The target is the polymerase beta nucleotidyltransferase domain-containing protein of Metabacillus indicus: MVEHFWITCLQKEIKKNNKLLFLIENEQMRIFLFGSAKNNKSPNDLDLLLTYNNEVISLEEISKIKKELKTYFYSLDLGITIDLLFLSYIEERQISFVRKECALKIY

The starting design is a 77-residue helical minibinder: SEKELILETALEIIDFFAKNHPDFRREAEELFEDFRDGGIDFEELEERFNSLEERYPNSRVIYAYRLLRRLISLLKR

Co-folded model of the target and the binder:
Amino acid sequence: MVEHFWITCLQKEIKKNNKLLFLIENEQMRIFLFGSAKNNKSPNDLDLLLTYNNEVISLEEISKIKKELKTYFYSLDLGITIDLLFLSYIEERQISFVRKECALKIY
Amino acid sequence: SEKELILETALEIIDFFAKNHPDFRREAEELFEDFRDGGIDFEELEERFNSLEERYPNSRVIYAYRLLRRLISLLKR
Repeated sequence: MVEHFWITCLQKEIKKNNKLLFLIENEQMRIFLFGSAKNNKSPNDLDLLLTYNNEVISLEEISKIKKELKTYFYSLDLGITIDLLFLSYIEERQISFVRKECALKIY
Repeated sequence: SEKELILETALEIIDFFAKNHPDFRREAEELFEDFRDGGIDFEELEERFNSLEERYPNSRVIYAYRLLRRLISLLKR
């Protein structure tokens, strides 16, 4: 697989966030890159999709996690704006977002 | 409450998917906010949402329509 600069950069930032890393490693969340950054060395922003398992993460829990992760990613000094989209596994399946947007799994 | 969290999710979906459709975004946000604040009931929410879809049939907001319809069905309780 061809190495992608922004995916590598994001993987490093994901590993620094213990809570996010735990959620991903326990298959409670998945993270994808979509939008122009997939094929552009100088995109205007990084569009990230975070999907979550709504069967194990309650609405109250995901509301808190969204706030924490938005604070984390929006505070990163990467020289590029990050836009976050959260979808439950059911929501993503309903619209086939990963397939239709050709989203790239980051971790 | 569960309903408040569902409405928060609906507003987030509108904010993301309708960012380039300001008239739709404004009307959709006002609709779900009116329901959250108790200004309209579920039947009015559903009727006005159907009207919104008829007035803004742009395929570029199709993700929002599909996701919001599911969330509305969860508010029926």

The site spans target helices and neighboring strands. From binder helix 1, Glu2 and Leu5 rest against target Leu59, Glu12 pairs with target Lys66 and Lys70, and Phe16 and Phe17 reach a patch around target Leu85. From helix 4, Tyr63, Arg66, Leu67 and Arg70 face the target helix running from Ile90 to Glu101. All structures and binding outcomes here are predictions from a modeled interface, not measurements.

## Candidate 1

The model suggests that E2R, I6K, F17L and R66L together leave affinity far lower than that of the starting design. No reliable pose emerges. The mutations add positive charge near target Leu59, shrink the side chain against target Leu85 and Phe97, and remove an arginine near target Lys100, but their effects cannot be separated.

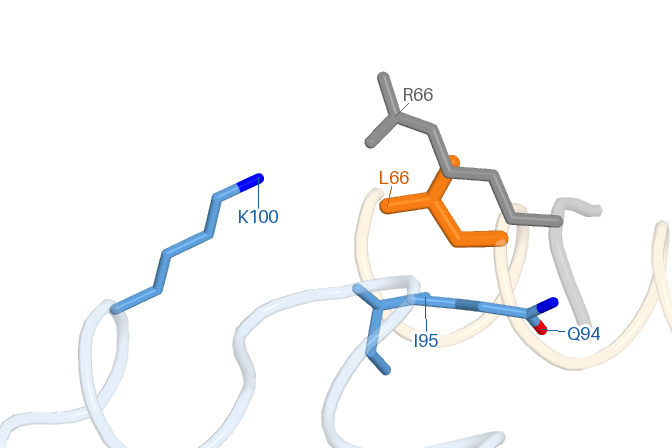
R66L beside target Gln94, Ile95 and Lys100, with the old side chain gray, the new one orange and target residues blue. Only one of the repeated predictions is pictured each time, with dashes for its possible hydrogen bonds; the text counts only contacts that most of the models share.

## Candidate 2

The predicted affinity class for A18G with R70Y is improved. Binder residue 18 makes no lasting contact either way. Tyr70 keeps the arginine's contacts with target Ile90 and Gln94 and adds Glu91, plausibly because a flat ring covers this helix surface well. Binder Leu67 also gains target Leu87, although Arg66 loses its backbone hydrogen bond to target Gln94. This candidate becomes the working design.

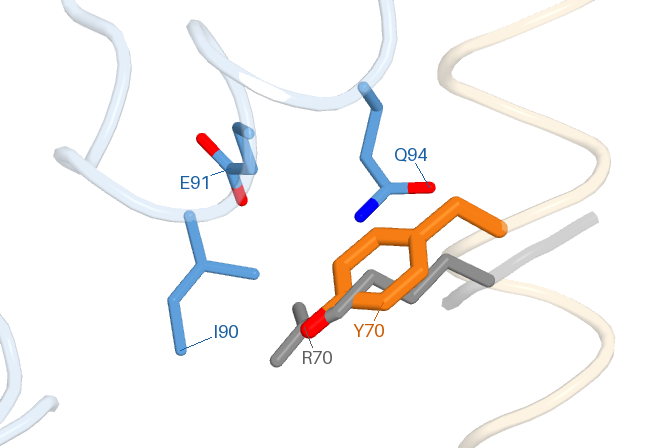
R70Y beside target Ile90, Glu91 and Gln94.

## Candidate 3

Taken together, F17W and L67I appear to disfavor binding strongly in the model. Trp17 still meets target Leu85 and Phe97, and Ile67 still meets target Leu87, Glu91 and Ile95. Binder Phe16 loses target Leu84, perhaps displaced by the larger neighboring ring, but the contacts hardly explain so large a drop.

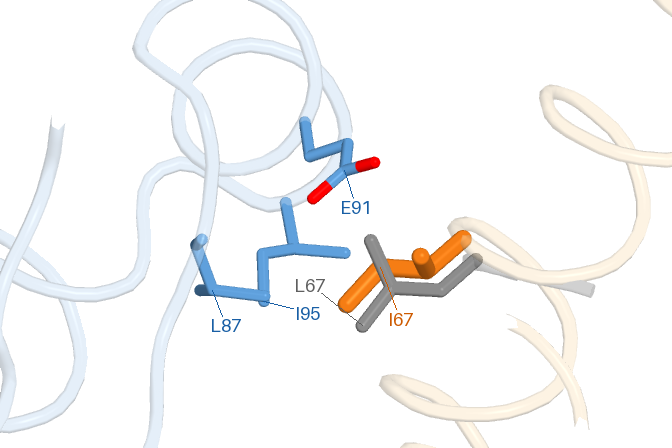
L67I beside target Leu87, Glu91 and Ile95.

## Candidate 4

With E2Y and L67M, modeled affinity falls far below that of the working design. The complex has no dependable pose. Binder Glu2 only grazes target Leu59, whereas Leu67 nestles among target Leu87, Glu91 and Ile95, so the flexible methionine is the likelier, though unproven, cause.

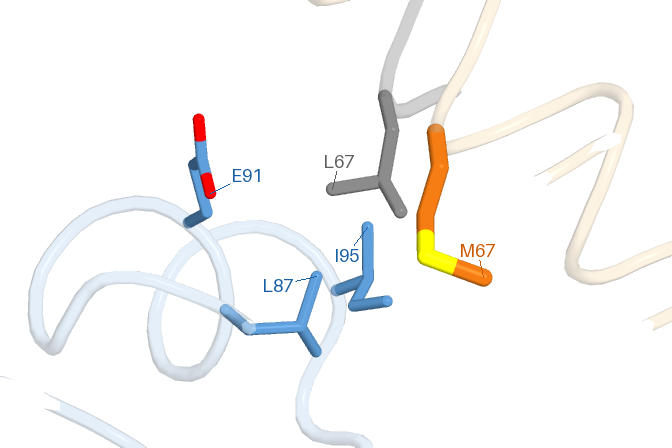
L67M beside target Leu87, Glu91 and Ile95.

## Candidate 5

For L5I with E12R, the predicted affinity class is severely compromised. Ile5 holds target Leu59 but loses Glu60. Reversing the charge at binder position 12 breaks the salt bridge to target Lys66 and puts an arginine near target Lys70, where repulsion probably adds to the cost.

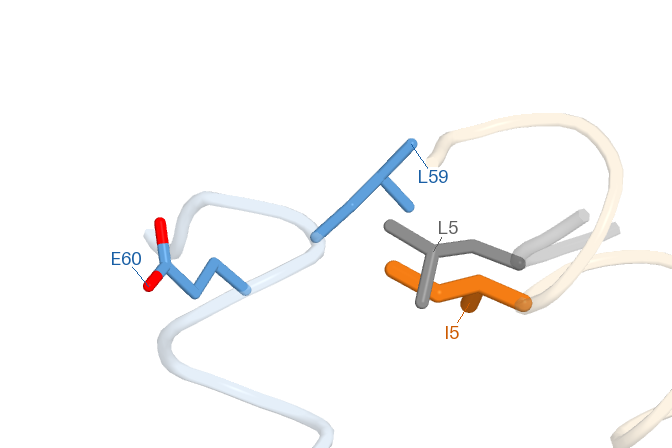
L5I beside target Leu59 and Glu60.

## Candidate 6

As a pair, F17D and Y63H are predicted to disfavor binding heavily. Asp17 abandons target Leu85 and Phe97, a nonpolar surface ill suited to a carboxylate. His63 keeps the hydrogen bond to target Glu101 and touches Lys100, but loses Ile95. Binder Leu5, Leu67 and Tyr70 also shed contacts, and gains elsewhere, including a salt bridge from binder Lys19 to target Asp45, evidently do not compensate.

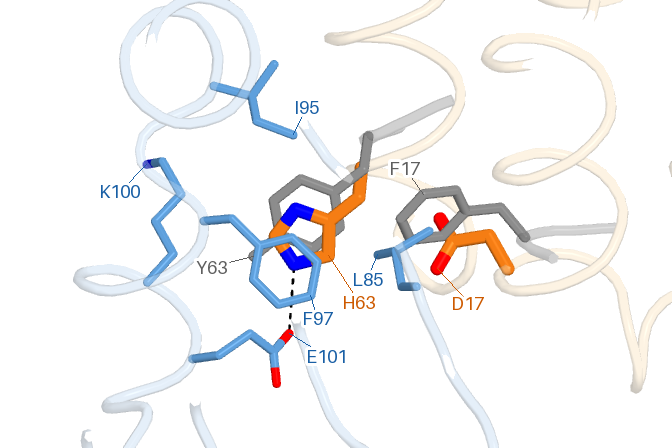
Y63H and F17D beside target Leu85, Ile95, Phe97 and Glu101.

## Candidate 7

The model suggests that Y63E and R66Q leave affinity lower than before. Glu63 retains target Ile95 but gives up the tyrosine's contact with Phe97 and hydrogen bond to Glu101. Gln66 stays against target Ile95 and removes the like charge near Lys100. That relief, with new hydrogen bonds from binder Glu8 and Thr9, seems too little to replace the ring.

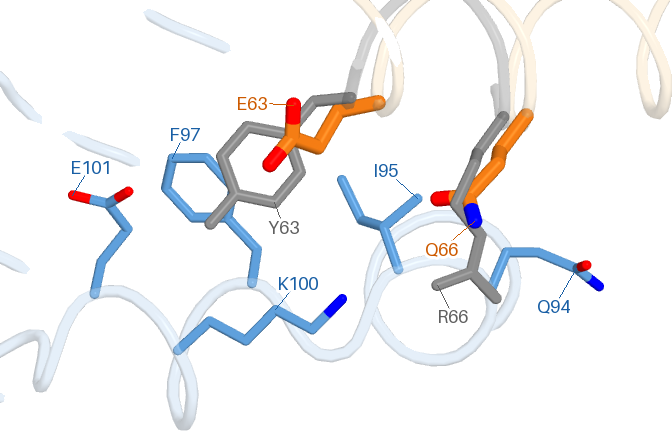
Y63E and R66Q beside target Ile95, Phe97, Lys100 and Glu101.

## Candidate 8

The affinity class computed for E8K with Y70L is compromised. Binder Glu8 only brushes target Ser63, and its lysine replacement lands near the like-charged target Lys67. The shorter Leu70 keeps target Glu91 but no longer reaches Ile90 or Gln94. Either repulsion or lost coverage could account for the decline.

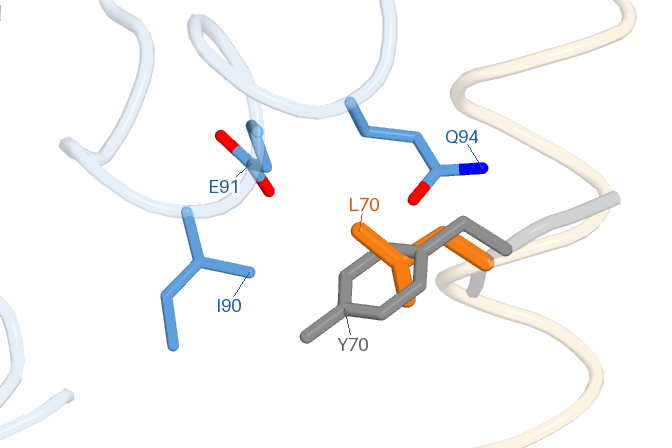
Y70L beside target Ile90, Glu91 and Gln94.

## Candidate 9

In combination, F16V and Y70F appear to disfavor modeled binding sharply. Val16 keeps target Phe34 but loses Leu84 and Leu85, and Phe70, lacking the hydroxyl, loses target Ile90. The pose shifts, and binder Leu5, Phe17 and Tyr63 all give up contacts. New salt bridges from binder Glu8 and Lys19 seem a poor substitute for the lost packing.

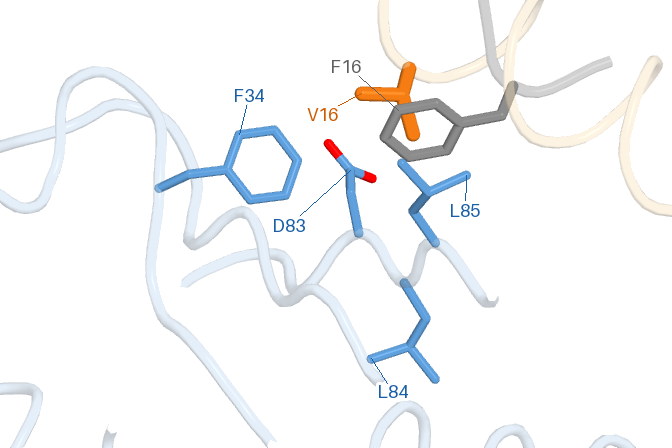
F16V beside target Phe34, Leu84 and Leu85.

## Candidate 10

Together, E2L, L5F, K19I and L67I leave predicted affinity lower than before. Leu2 settles against target Leu59, and Phe5 trades target Glu60 for Ile62. However, Ile19 cannot keep the lysine's salt bridge to target Asp83, and Ile67 loses target Leu87. These losses may outweigh the added nonpolar contact at the start of helix 1.

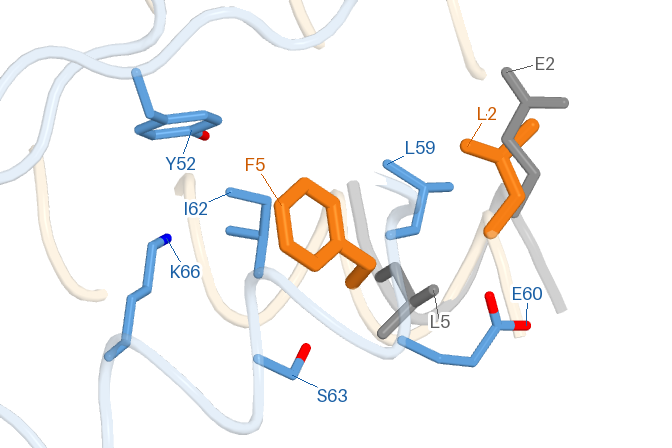
L5F and E2L beside target Leu59, Glu60 and Ile62.

## Candidate 11

For E12A, F16M, F17D and Y70T, the modeled affinity class is badly compromised. No credible pose is found. The set removes the binder's charge partner for target Lys66, its rings around target Leu85 and its ring over target Ile90 and Gln94, too much at once to single out a cause.

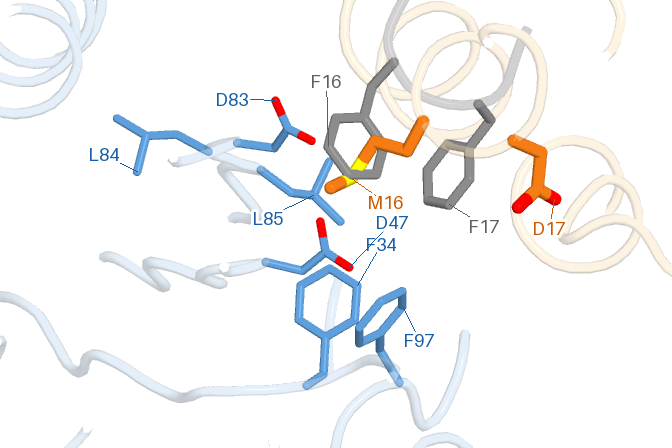
F16M and F17D beside target Phe34, Leu84, Leu85 and Phe97.

## Candidate 12

Taken together, R66Y and L67M are expected to disfavor binding greatly. The model cannot place the binder with confidence. Both original side chains lean on target Ile95, so changing them together may disturb the seating of helix 4. Methionine at binder position 67 also accompanies the lost pose in candidate 4, though neither candidate tests it alone.

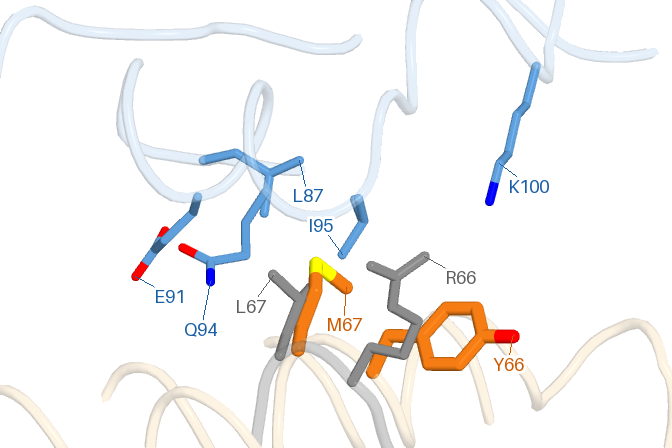
L67M and R66Y beside target Leu87, Glu91, Ile95 and Lys100.

## Candidate 13

The model suggests that F17E and L67N leave affinity far lower than before. Again the pose is unresolved. Both mutations put polar groups where nonpolar side chains meet target Leu85, Phe97, Leu87 and Ile95. Burying such groups without partners costs their hydration, which may explain the result.

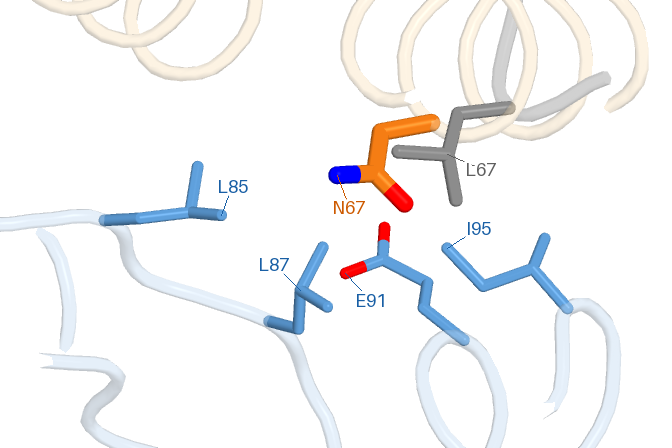
L67N beside target Leu85, Leu87, Glu91 and Ile95.

## Candidate 14

The predicted affinity class for T9N with E29R is improved. Binder Thr9 only skims target Lys66 and Glu91, whereas the longer asparagine hydrogen-bonds to Glu91. Position 29, on binder helix 2, stays out of steady contact. The new bond is the more direct explanation, although an indirect effect of the charge reversal remains possible. Both mutations enter the working design.

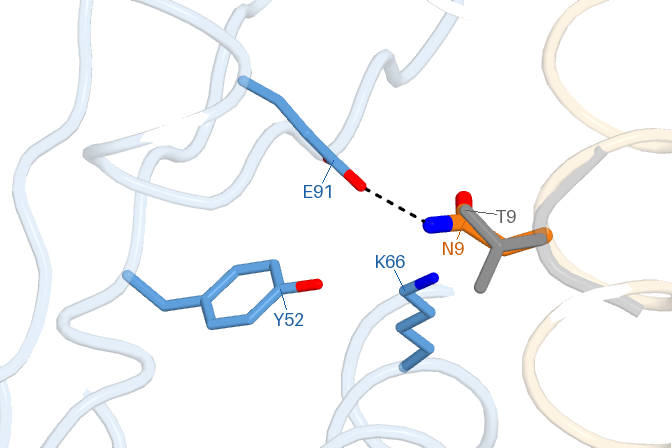
T9N beside target Tyr52, Lys66 and Glu91.

## Candidate 15

As a group, F17L, S59R, R60Y and Y65L appear to favor binding in the model. Binder positions 59 and 60, previously without steady contact, now engage target Glu101, Arg59 by a salt bridge and Tyr60 by a hydrogen bond. Leu17 only grazes target Leu85 and Phe97, and Leu65 remains off the interface. Binder Phe16 gains target Asp83, and Tyr63 gains target Lys100.

The bonds to Glu101 plausibly outweigh the looser fit at position 17, and F17L, also present in candidate 1, proves tolerable in this setting. All four mutations are carried forward.

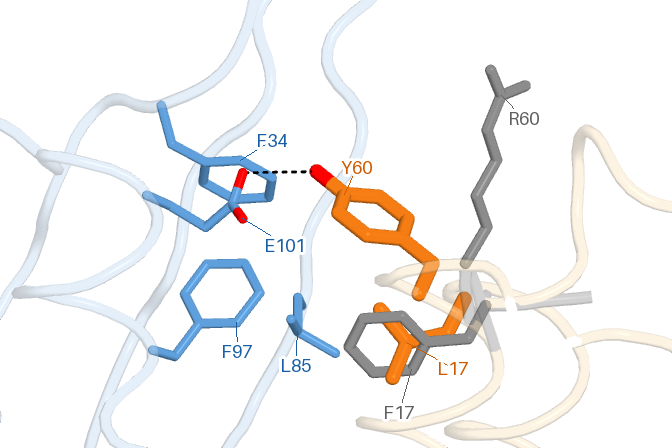
F17L and R60Y beside target Phe34, Leu85, Phe97 and Glu101.

## Candidate 16

With E2R and R66K, computed affinity stays about where it was. Arg2 loosens the contact with target Leu59. Binder Lys66 keeps target Ile95, loses Gln94 and lies near the like-charged Lys100. These differences seem to matter little, and the working design is unchanged.

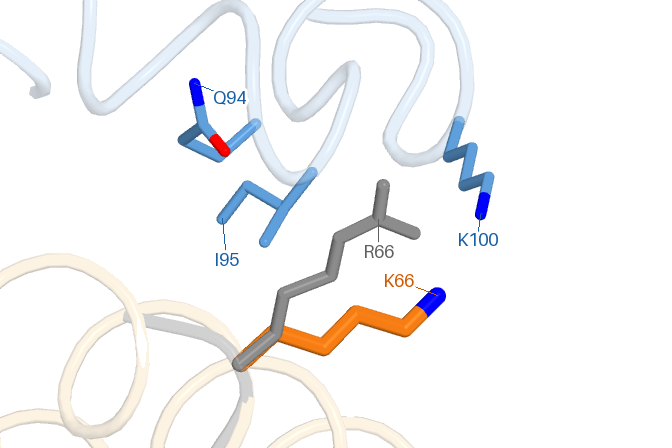
R66K beside target Gln94, Ile95 and Lys100.

## Candidate 17

For K19H with L67Y, the predicted affinity class is severely compromised. His19, shorter and mostly neutral, loses the salt bridges to target Asp47 and Asp83. Tyr67 reaches target Leu87 and hydrogen-bonds to Glu91, but leaves Ile95. Binder Asn9 loses its own bond to Glu91 and Tyr63 slips off Ile95, suggesting that the larger ring disrupts its neighbors.

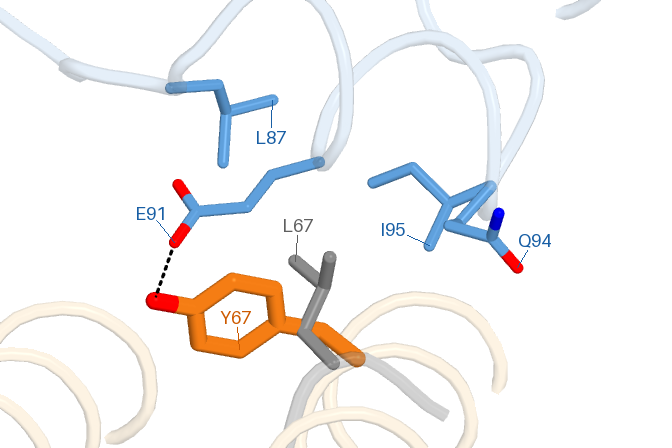
L67Y beside target Leu87, Glu91 and Ile95.

## Candidate 18

Taken together, F16L and R66Y appear to disfavor predicted binding. Leu16 keeps target Asp83, Leu84 and Leu85 but loses Phe34, which binder Tyr60 now touches. Tyr66 meets target Gln94 and Ile95 just as the arginine does. The lost aromatic contact at position 16 is the most visible cause, though it is not isolated.

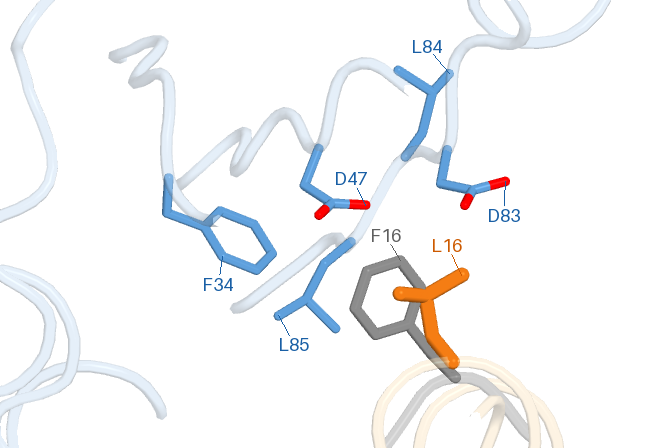
F16L beside target Phe34, Asp83, Leu84 and Leu85.

## What the target wants

The best design overall is candidate 15, which carries T9N, F17L, A18G, E29R, S59R, R60Y, Y65L and R70Y. It has a confidently modeled interface and is predicted to bind far better than the start.

Its sequence is: SEKELILENALEIIDFLGKNHPDFRREARELFEDFRDGGIDFEELEERFNSLEERYPNRYVIYALRLLRYLISLLKR

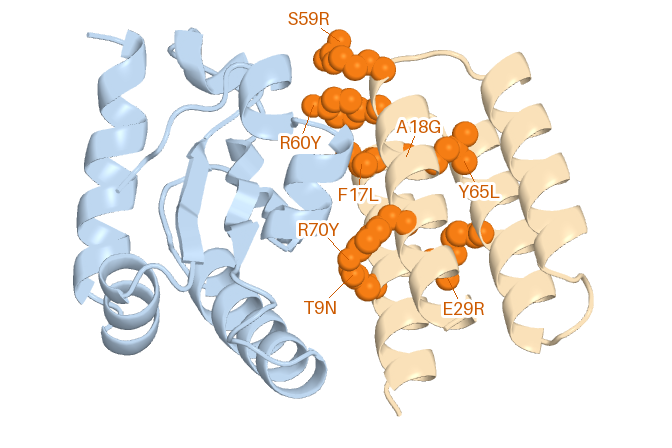
The final complex, with the target pale blue, the binder pale orange and side chains that differ from the start as orange spheres.

The predictions favor a core of nonpolar and aromatic side chains, although every preference is inferred from combined mutations. Binder Phe16 covers target Phe34, Leu84 and Leu85, and Leu5 lies against target Leu59 and Glu60. On helix 4, Tyr63 spans target Ile95 to Glu101, Leu67 fits against Glu91 and Ile95, and Tyr70 covers Ile90, Glu91 and Gln94. Binder position 17 accepts phenylalanine or leucine, and position 66 arginine or lysine.

Around this core, the predictions favor matched polar partners: Glu12 for target Lys66, Asn9 for target Lys66 and Glu91, Lys19 for target Asp47 and Asp83, and Arg59 and Tyr60 for target Glu101.

They argue against positive charge at binder positions 8 and 12, which face target lysines, and against an acid or tryptophan at 17. They also discourage losing Lys19, shrinking the rings at 16, 63 and 70, and replacing Leu67, since every candidate that changes this leucine is predicted to bind less well.